Interviewer: What surface does this nanobody cover on its target, a bacterial SCP orthologue domain-containing protein from Actinomycetota?

Designer: A largely nonpolar patch formed by the N-terminal segment, a helix from the middle of the chain and a stretch near the C-terminus. The structures and binding effects here may be plausible, but all are computed, not measured.

Interviewer: The target sequence is: MAARRSIDPAKTRAAVSSLAEWLRDPGRRPEPGRSELGDAVRLTARTLAAVAPGSSVEVRVPPFVAVQCISGPEHRRGNPPNVVETDARTWLLLATGLQTVTDAAATGALQLSGSRAGEIGQWLPLVAIDGG

The starting binder is: QVQLVESGGGSVQPGESLRLSCQASGRTISDFILAWYRQAPGKQRELVARIMFFDIINYGDSAWGRFTISRDNTRNTVYLQMTSLNVEDTAVYYCNGLDVGYPGGDGGEEYWGRGTQVTVSS

Folding the sequences together gives this model.
């Protein structure tokens, strides 16, 4: 049984689209405000948790959010074997498909622990920013 | 209530194409994240392709470059166009629908079809 969680795809797309120019070119755009950034991060992370429900992988995007996702044996607190940790911009690049899990991990911006952490790639992208 | 029925499987030779169909009833497919999974004998079920809201598509590694997922909301049907088939594509293909719950709606239910066999043999 999937966990019951509402998502709002249109709100999520809008929140991410408002950051699109910064995501594509942070050197030419000022960093978004904390509220604006946090909203986009939380909406996209919660979308992942809703579309891939489960407790096998934890995705952490400090300071904004942590979610559990992906089916499999339930993990107990104190021993979470599969963890994804990254910063807000890298998370949003992954969520939009502007960067792949492989590329983000290779640069060190995305930290994967555990053999199943990379499975989040099967659920990416979560949202498009092509204006549509 | 909600039913998903796959069709279009069969036996083909390497290099040939097939199109799988999944007809939904009970609800409109616009309410779901739709996917094709497959399971070969002795293997775990794996993602082939997923079509999400606003036609965001995720492809599994096995589908890369050869398969296309699409949907037709007027026919309440999701498709998997498979090209350049090879023996490793032999599997039962399953249609999957996930209702993730929009604001104000019921959500969190997953539905599976019974599967359709695809066999690729020389």
């Amino acid at each position: 049984m999937a966990a019951r969680r509402s998502i709002d795809p249109a709100k999520t797309r809008a929140a991410v689209s408002s950051l699109a120019e910064w995501l594509r070119d942070p050197g030419r755009r000022p960093e978004p405000g904390r509220s604006e950034l946090g909203d986009a991060v939380r909406l996209t992370a919660r979308t992942l948790a809703a579309v891939a429900p489960g407790s096998s992988v934890e995705v952490r995007v400090p300071p904004f959010v942590a979610v559990q996702c992906i089916s499999g044996p339930e993990h107990r607190r104190g021993n979470p074997p599969n963890v994804v940790e990254t910063d807000a911009r890298t998370w949003l690049l992954l969520a939009t498909g502007l960067q792949t899990v492989t590329d983000a991990a290779a640069t060190g911006a995305l930290q994967l622990s555990g053999s199943r952490a990379g499975e989040i790639g099967q659920w990416l992208p979560l949202v498009a920013i092509d204006g549509g | 209530q909600v039913q998903l029925v796959e069709s279009g499987g069969g036996s083909v030779q390497p290099g040939e194409s097939l199109r799988l169909s999944c007809q939904a009833s009970g609800r409109t497919i616009s309410d779901f994240i739709l996917a094709w999974y497959r399971q070969a004998p002795g293997k775990q079920r794996e993602l082939v392709a997923r079509i999400m809201f606003f036609d965001i598509i995720n492809y599994g590694d096995s589908a890369w470059g050869r398969f296309t997922i699409s949907r037709d909301n007027t026919r309440n049907t999701v498709y998997l166009q498979m090209t350049s088939l090879n023996v490793e594509d032999t599997a039962v293909y399953y249609c999957n629908g996930l209702d993730v719950g929009y604001p104000g709606g019921d959500g969190g239910e997953e539905y599976w079809g019974r599967g359709t066999q695809v066999t690729v043999s020389s």

Numbering is sequential along each chain, without antibody conventions. Each design edits the incumbent, the best binder so far. Assuming we built one with R to F at position 50 and Y to I at position 102, would it beat the start?

Designer: Probably not; it is predicted to fall far short. The binder's R50, in CDR2, hydrogen-bonds to the backbone of target Q122 and rests against W123, while its Y102, in CDR3, meets target P9. The edited binder has no dependable placement on the target. Phenylalanine cannot make arginine's hydrogen bond, but either edit could be responsible.

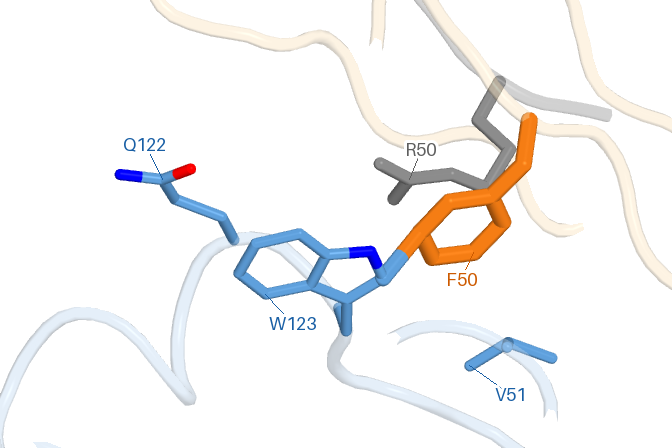
R to F at position 50 beside target V51, Q122 and W123, with the old side chain gray, the new one orange and target residues blue. Dashes in these pictures mark polar contacts in a single prediction; only those that persist from model to model count as bonds in the text.

Interviewer: Are I to E at position 56 and P to V at position 103 likely to make the binder stickier?

Designer: No, likely far less sticky. I56 in CDR2 lies against target P125, V127 and A128, and P103 in CDR3 touches target D8. No reliable binding arrangement emerges afterward. A charge probably suits that greasy stretch poorly, though removing proline may also loosen CDR3.

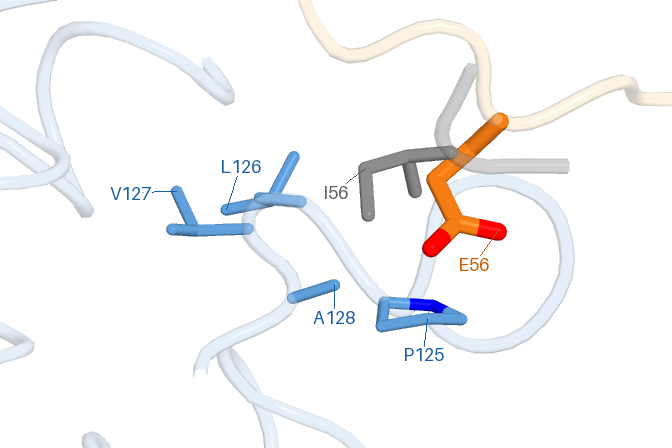
I to E at position 56 near target P125, V127 and A128.

Interviewer: How would I to F at position 56, with I to L at position 57, change the interaction?

Designer: It is predicted to weaken greatly. I57 only grazes target P125, whereas I56 sits against it, and the new complex is too uncertain to read. Both edits stay hydrophobic, so I suspect shape, perhaps a ring too bulky for position 56.

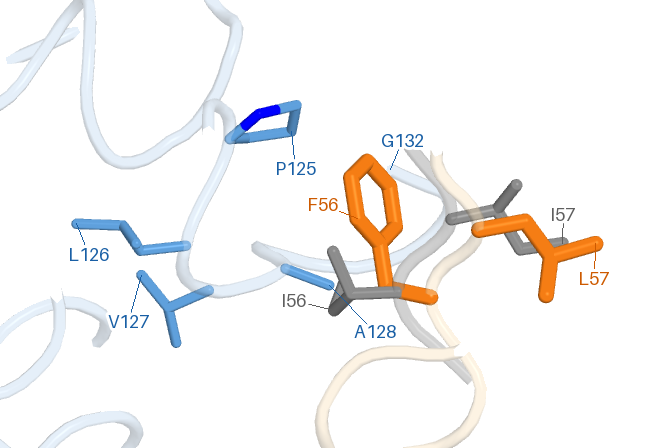
I to F at position 56 and I to L at position 57 near target P125 through A128.

Interviewer: Would I to W at position 57 and N to W at position 58 outdo the incumbent?

Designer: Probably not; the prediction is far worse, with no trustworthy placement. The binder's N58 touches target W123 and hydrogen-bonds to the backbone of L124 and P125. Adjacent tryptophans may crowd that close approach and cost those bonds.

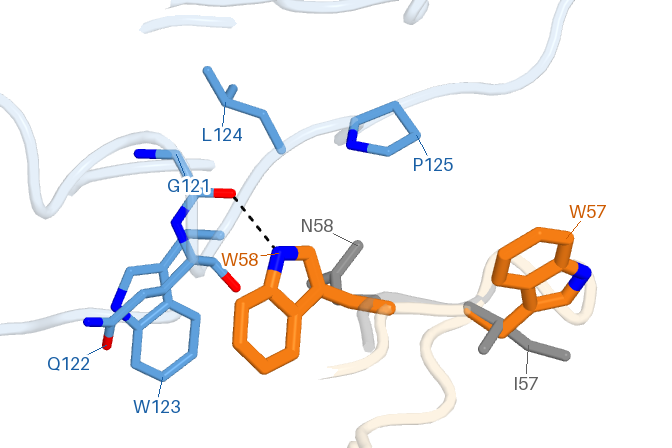
I to W at position 57 and N to W at position 58 near target Q122 through P125.

Interviewer: Is the binder likely to be stickier with R to L at position 50 and Y to L at position 102?

Designer: No, likely much less sticky. Again the contacts of R50 with target Q122 and W123, and of Y102 with target P9, give way to an unresolved interface. Leucine, like phenylalanine, lacks a side-chain hydrogen-bond donor, but these positions change together both times, so I cannot separate them.

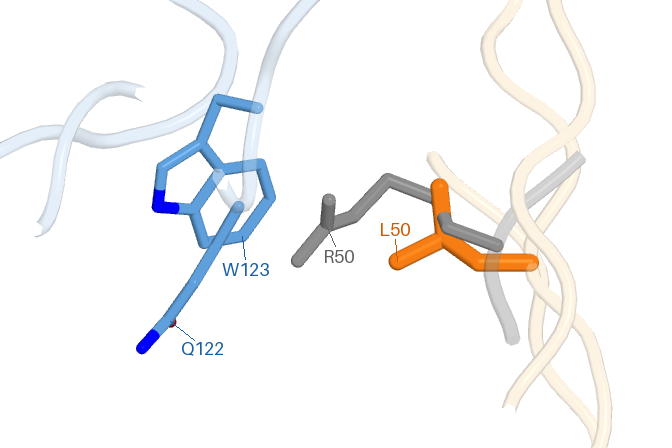
R to L at position 50 beside target Q122 and W123.

Interviewer: What would F to I at position 53 and L to V at position 98 do?

Designer: They are expected to weaken binding greatly. F53 in CDR2 covers target I7 and P9, and L98 in CDR3 meets target V51. With both shortened, the binder finds no convincing position, possibly because smaller side chains leave gaps over this nonpolar surface.

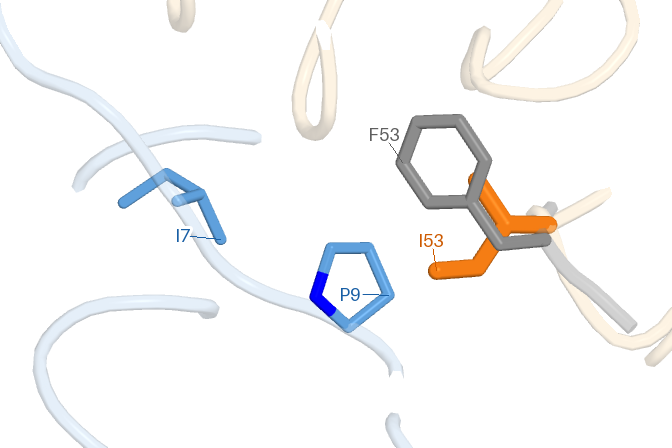
F to I at position 53 near target I7 and P9.

Interviewer: Suppose we built L to Y at position 98 with V to Q at position 100. Would that beat the incumbent?

Designer: Probably not; it falls far short in the prediction. The binder's V100 nestles against target I7, A50 and V51, with L98 also on V51. The new interface is undetermined, but larger, more polar side chains seem a poor match for these hydrocarbon groups.

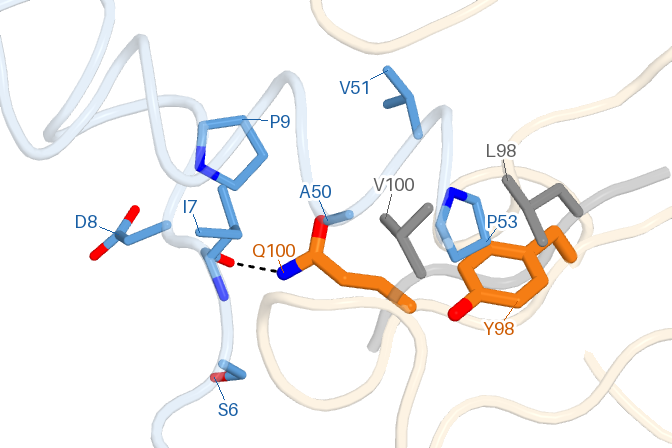
L to Y at position 98 and V to Q at position 100 near target I7, A50 and V51.

Interviewer: Is D to Y at position 106 likely to make it stickier?

Designer: Yes, likely stickier, and this becomes the incumbent. Neither aspartate nor tyrosine at this CDR3 position keeps a consistent contact with the target, so the contacts don't explain the gain. An effect on the loop's shape or charge is only a guess.

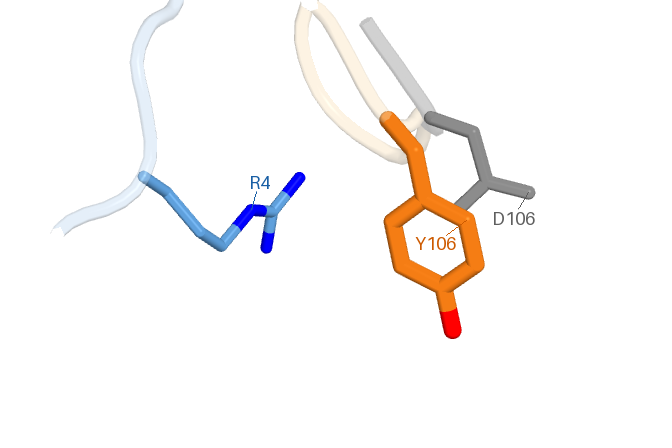
D to Y at position 106, shown with target R4.

Interviewer: How would F to N at position 53 affect the interaction?

Designer: It would weaken it greatly, according to the prediction. This lone edit takes the ring off target I7 and P9, and the binder no longer settles reliably. A small polar amide probably cannot replace that broad hydrophobic face.

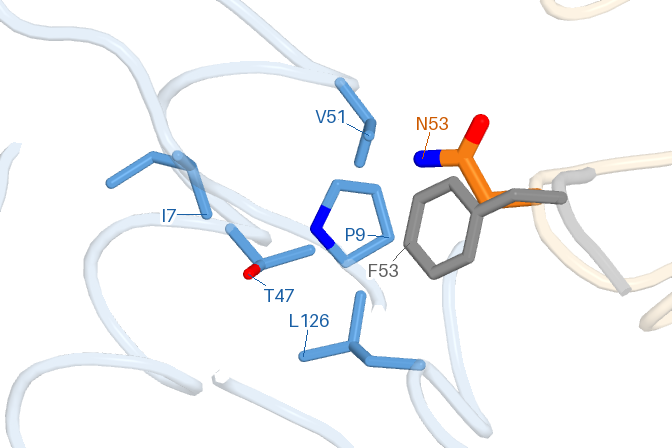
F to N at position 53 near target I7, P9 and V51.

Interviewer: Would a binder with I to F at position 56 and E to V at position 109 come out ahead?

Designer: Probably not; it is predicted far behind, with its placement unclear. E109 in CDR3 has no lasting target contact, whereas I56 meets target P125, V127 and A128. Phenylalanine at 56 now features in two poor designs with different partner edits, which makes it the likelier culprit without proving it.

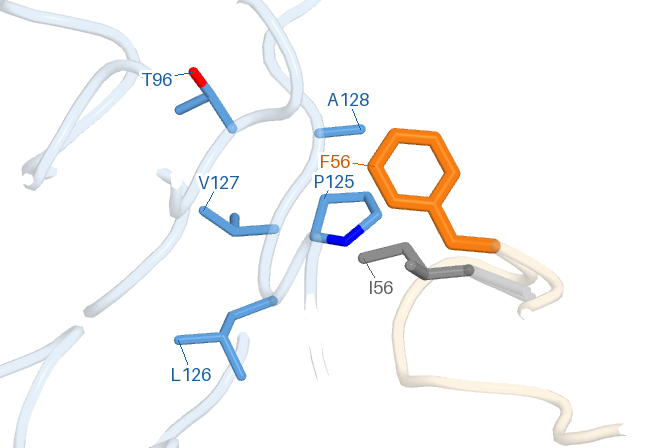
I to F at position 56 near target P125, V127 and A128.

Interviewer: Are F to Y at position 54 and N to H at position 58 likely to add stickiness?

Designer: Yes, predicted binding improves, and both join Y106 in the incumbent. In CDR2, F54 touches target P9, A10 and R13; tyrosine still rests on P9 and R13 and adds hydrogen bonds to the backbone of P9 and A10. H58 keeps asparagine's contacts, adds a bond to the backbone of target Q122 and leans on L124. The binder's P103 also reaches target I7. Polar groups on rings seem to suit exposed backbone, though neither edit can claim the gain alone.

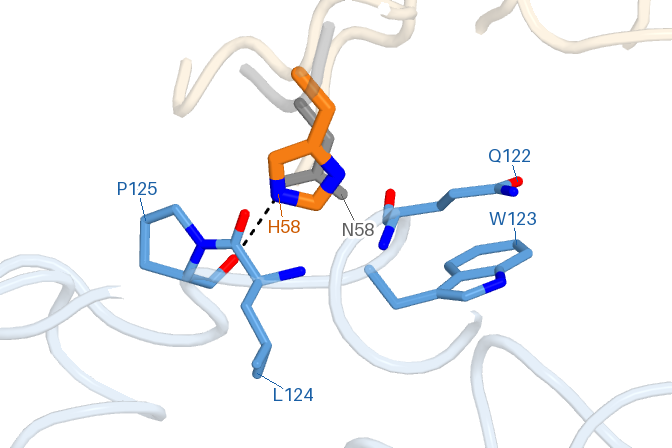
N to H at position 58 beside target Q122 through P125.

Interviewer: How would I to V at position 33 and P to E at position 103 change things?

Designer: They are predicted to strengthen binding, so both carry forward. V33 in CDR1 keeps isoleucine's contact with target V51, while E103 gives up proline's contacts with target I7 and D8. Elsewhere, F53 gains target T47, L98 gains P53 and Y102 gains I7. Y54 loses its backbone bonds and I56 loses A128, so those appear dispensable. The binder may sit better overall, but I cannot say which edit does it.

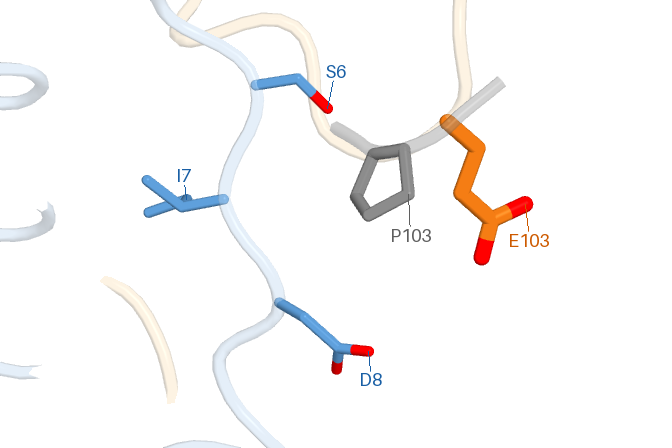
P to E at position 103 near target S6, I7 and D8.

Interviewer: If G to P at position 108 were built, would it beat the incumbent?

Designer: Probably not; they're predicted to be about even, so the incumbent stays. G108 in CDR3 just brushes target A2, whereas proline meets target P53. The binder's D99 gains a salt bridge to target R5, but Y102 trades I7 and P9 for A3, and F53 leaves T47. Gains and losses may cancel.

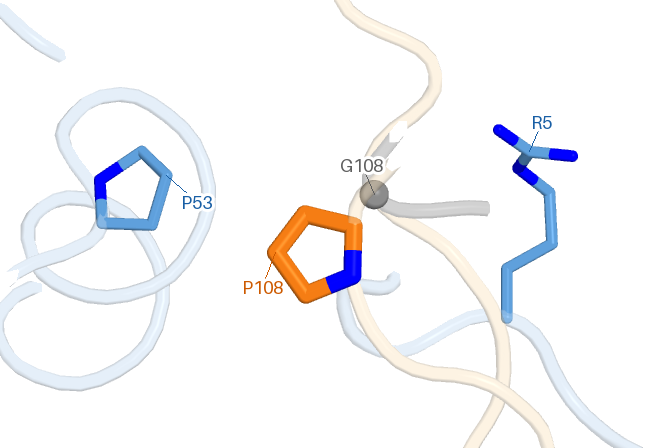
G to P at position 108 near target R5 and P53.

Interviewer: Is F to L at position 53 likely to make it stickier?

Designer: No, likely far less sticky. Phenylalanine spans target I7, P9, T47 and V51; leucine holds only I7 and V51. The binder shifts and Y102 comes off I7 and P9, while new CDR2 contacts with target W123, L126 and V127 evidently don't compensate. Together with the asparagine and isoleucine designs, this suggests the position needs the ring's breadth as well as its greasiness.

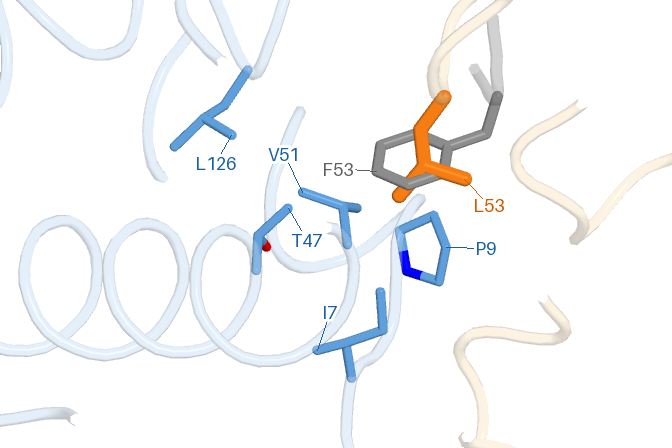
F to L at position 53 near target I7, P9, T47 and V51.

Interviewer: How would M to L at position 52 change the interaction?

Designer: It likely wouldn't, and the incumbent stands. In CDR2, methionine touches target V51, while leucine touches L126 instead. I56 regains A128 and the D99 salt bridge to target R5 appears, but F53 loses T47, V100 loses V51 and Y102 swaps I7 for A3. Either hydrophobic side chain seems acceptable.

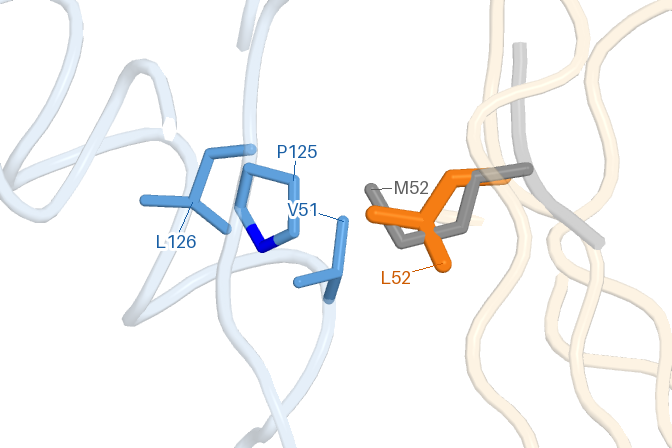
M to L at position 52 near target V51 and L126.

Interviewer: Would I to V at position 56, with G to P at position 108, surpass the incumbent?

Designer: Probably not; I expect a tie, so neither is kept. Valine retains target P125 and V127 and adds A128, while proline again meets target P53. The binder shifts, its D31 forming a salt bridge with target R5 as F53, V100 and Y102 lose T47, V51 and I7, respectively. Position 56 appears to tolerate a smaller branched side chain.

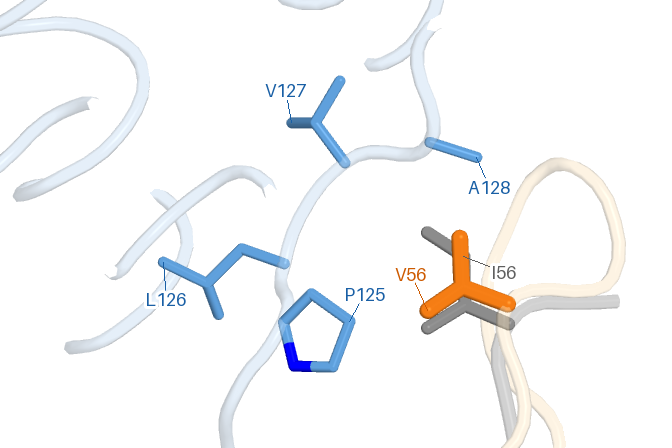
I to V at position 56 near target P125, V127 and A128.

Interviewer: Which design is best overall?

Designer: The one carrying V33, Y54, H58, E103 and Y106. It is predicted to bind far better than the start, with moderate confidence in its interface.

Its sequence is: QVQLVESGGGSVQPGESLRLSCQASGRTISDFVLAWYRQAPGKQRELVARIMFYDIIHYGDSAWGRFTISRDNTRNTVYLQMTSLNVEDTAVYYCNGLDVGYEGGYGGEEYWGRGTQVTVSS

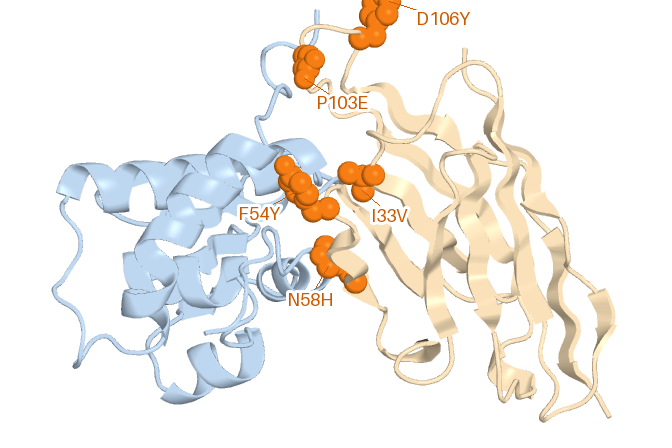
The whole final complex, with the target pale blue, the binder pale orange and side chains that differ from the start as orange spheres.

Interviewer: So what does this target want from a binder?

Designer: The predictions favor nonpolar cover over target I7, P9 and V51. Phenylalanine at binder position 53 has the clearest support, surrounded by aliphatic side chains at 33, 52, 98 and 100 and tyrosines at 54 and 102. On the target's C-terminal stretch, they favor isoleucine or valine at 56 against P125 and V127, with R50 and H58 hydrogen-bonding to exposed backbone and resting on W123.

They argue against leucine or asparagine at 53. Less firmly, since those edits come in pairs, they disfavor a ring or charge at 56, tryptophans at 57 and 58, hydrophobic replacements for R50, and larger polar residues at 98 and 100. Designs that gain a salt bridge to target R5 while losing nonpolar contacts bring no predicted advantage.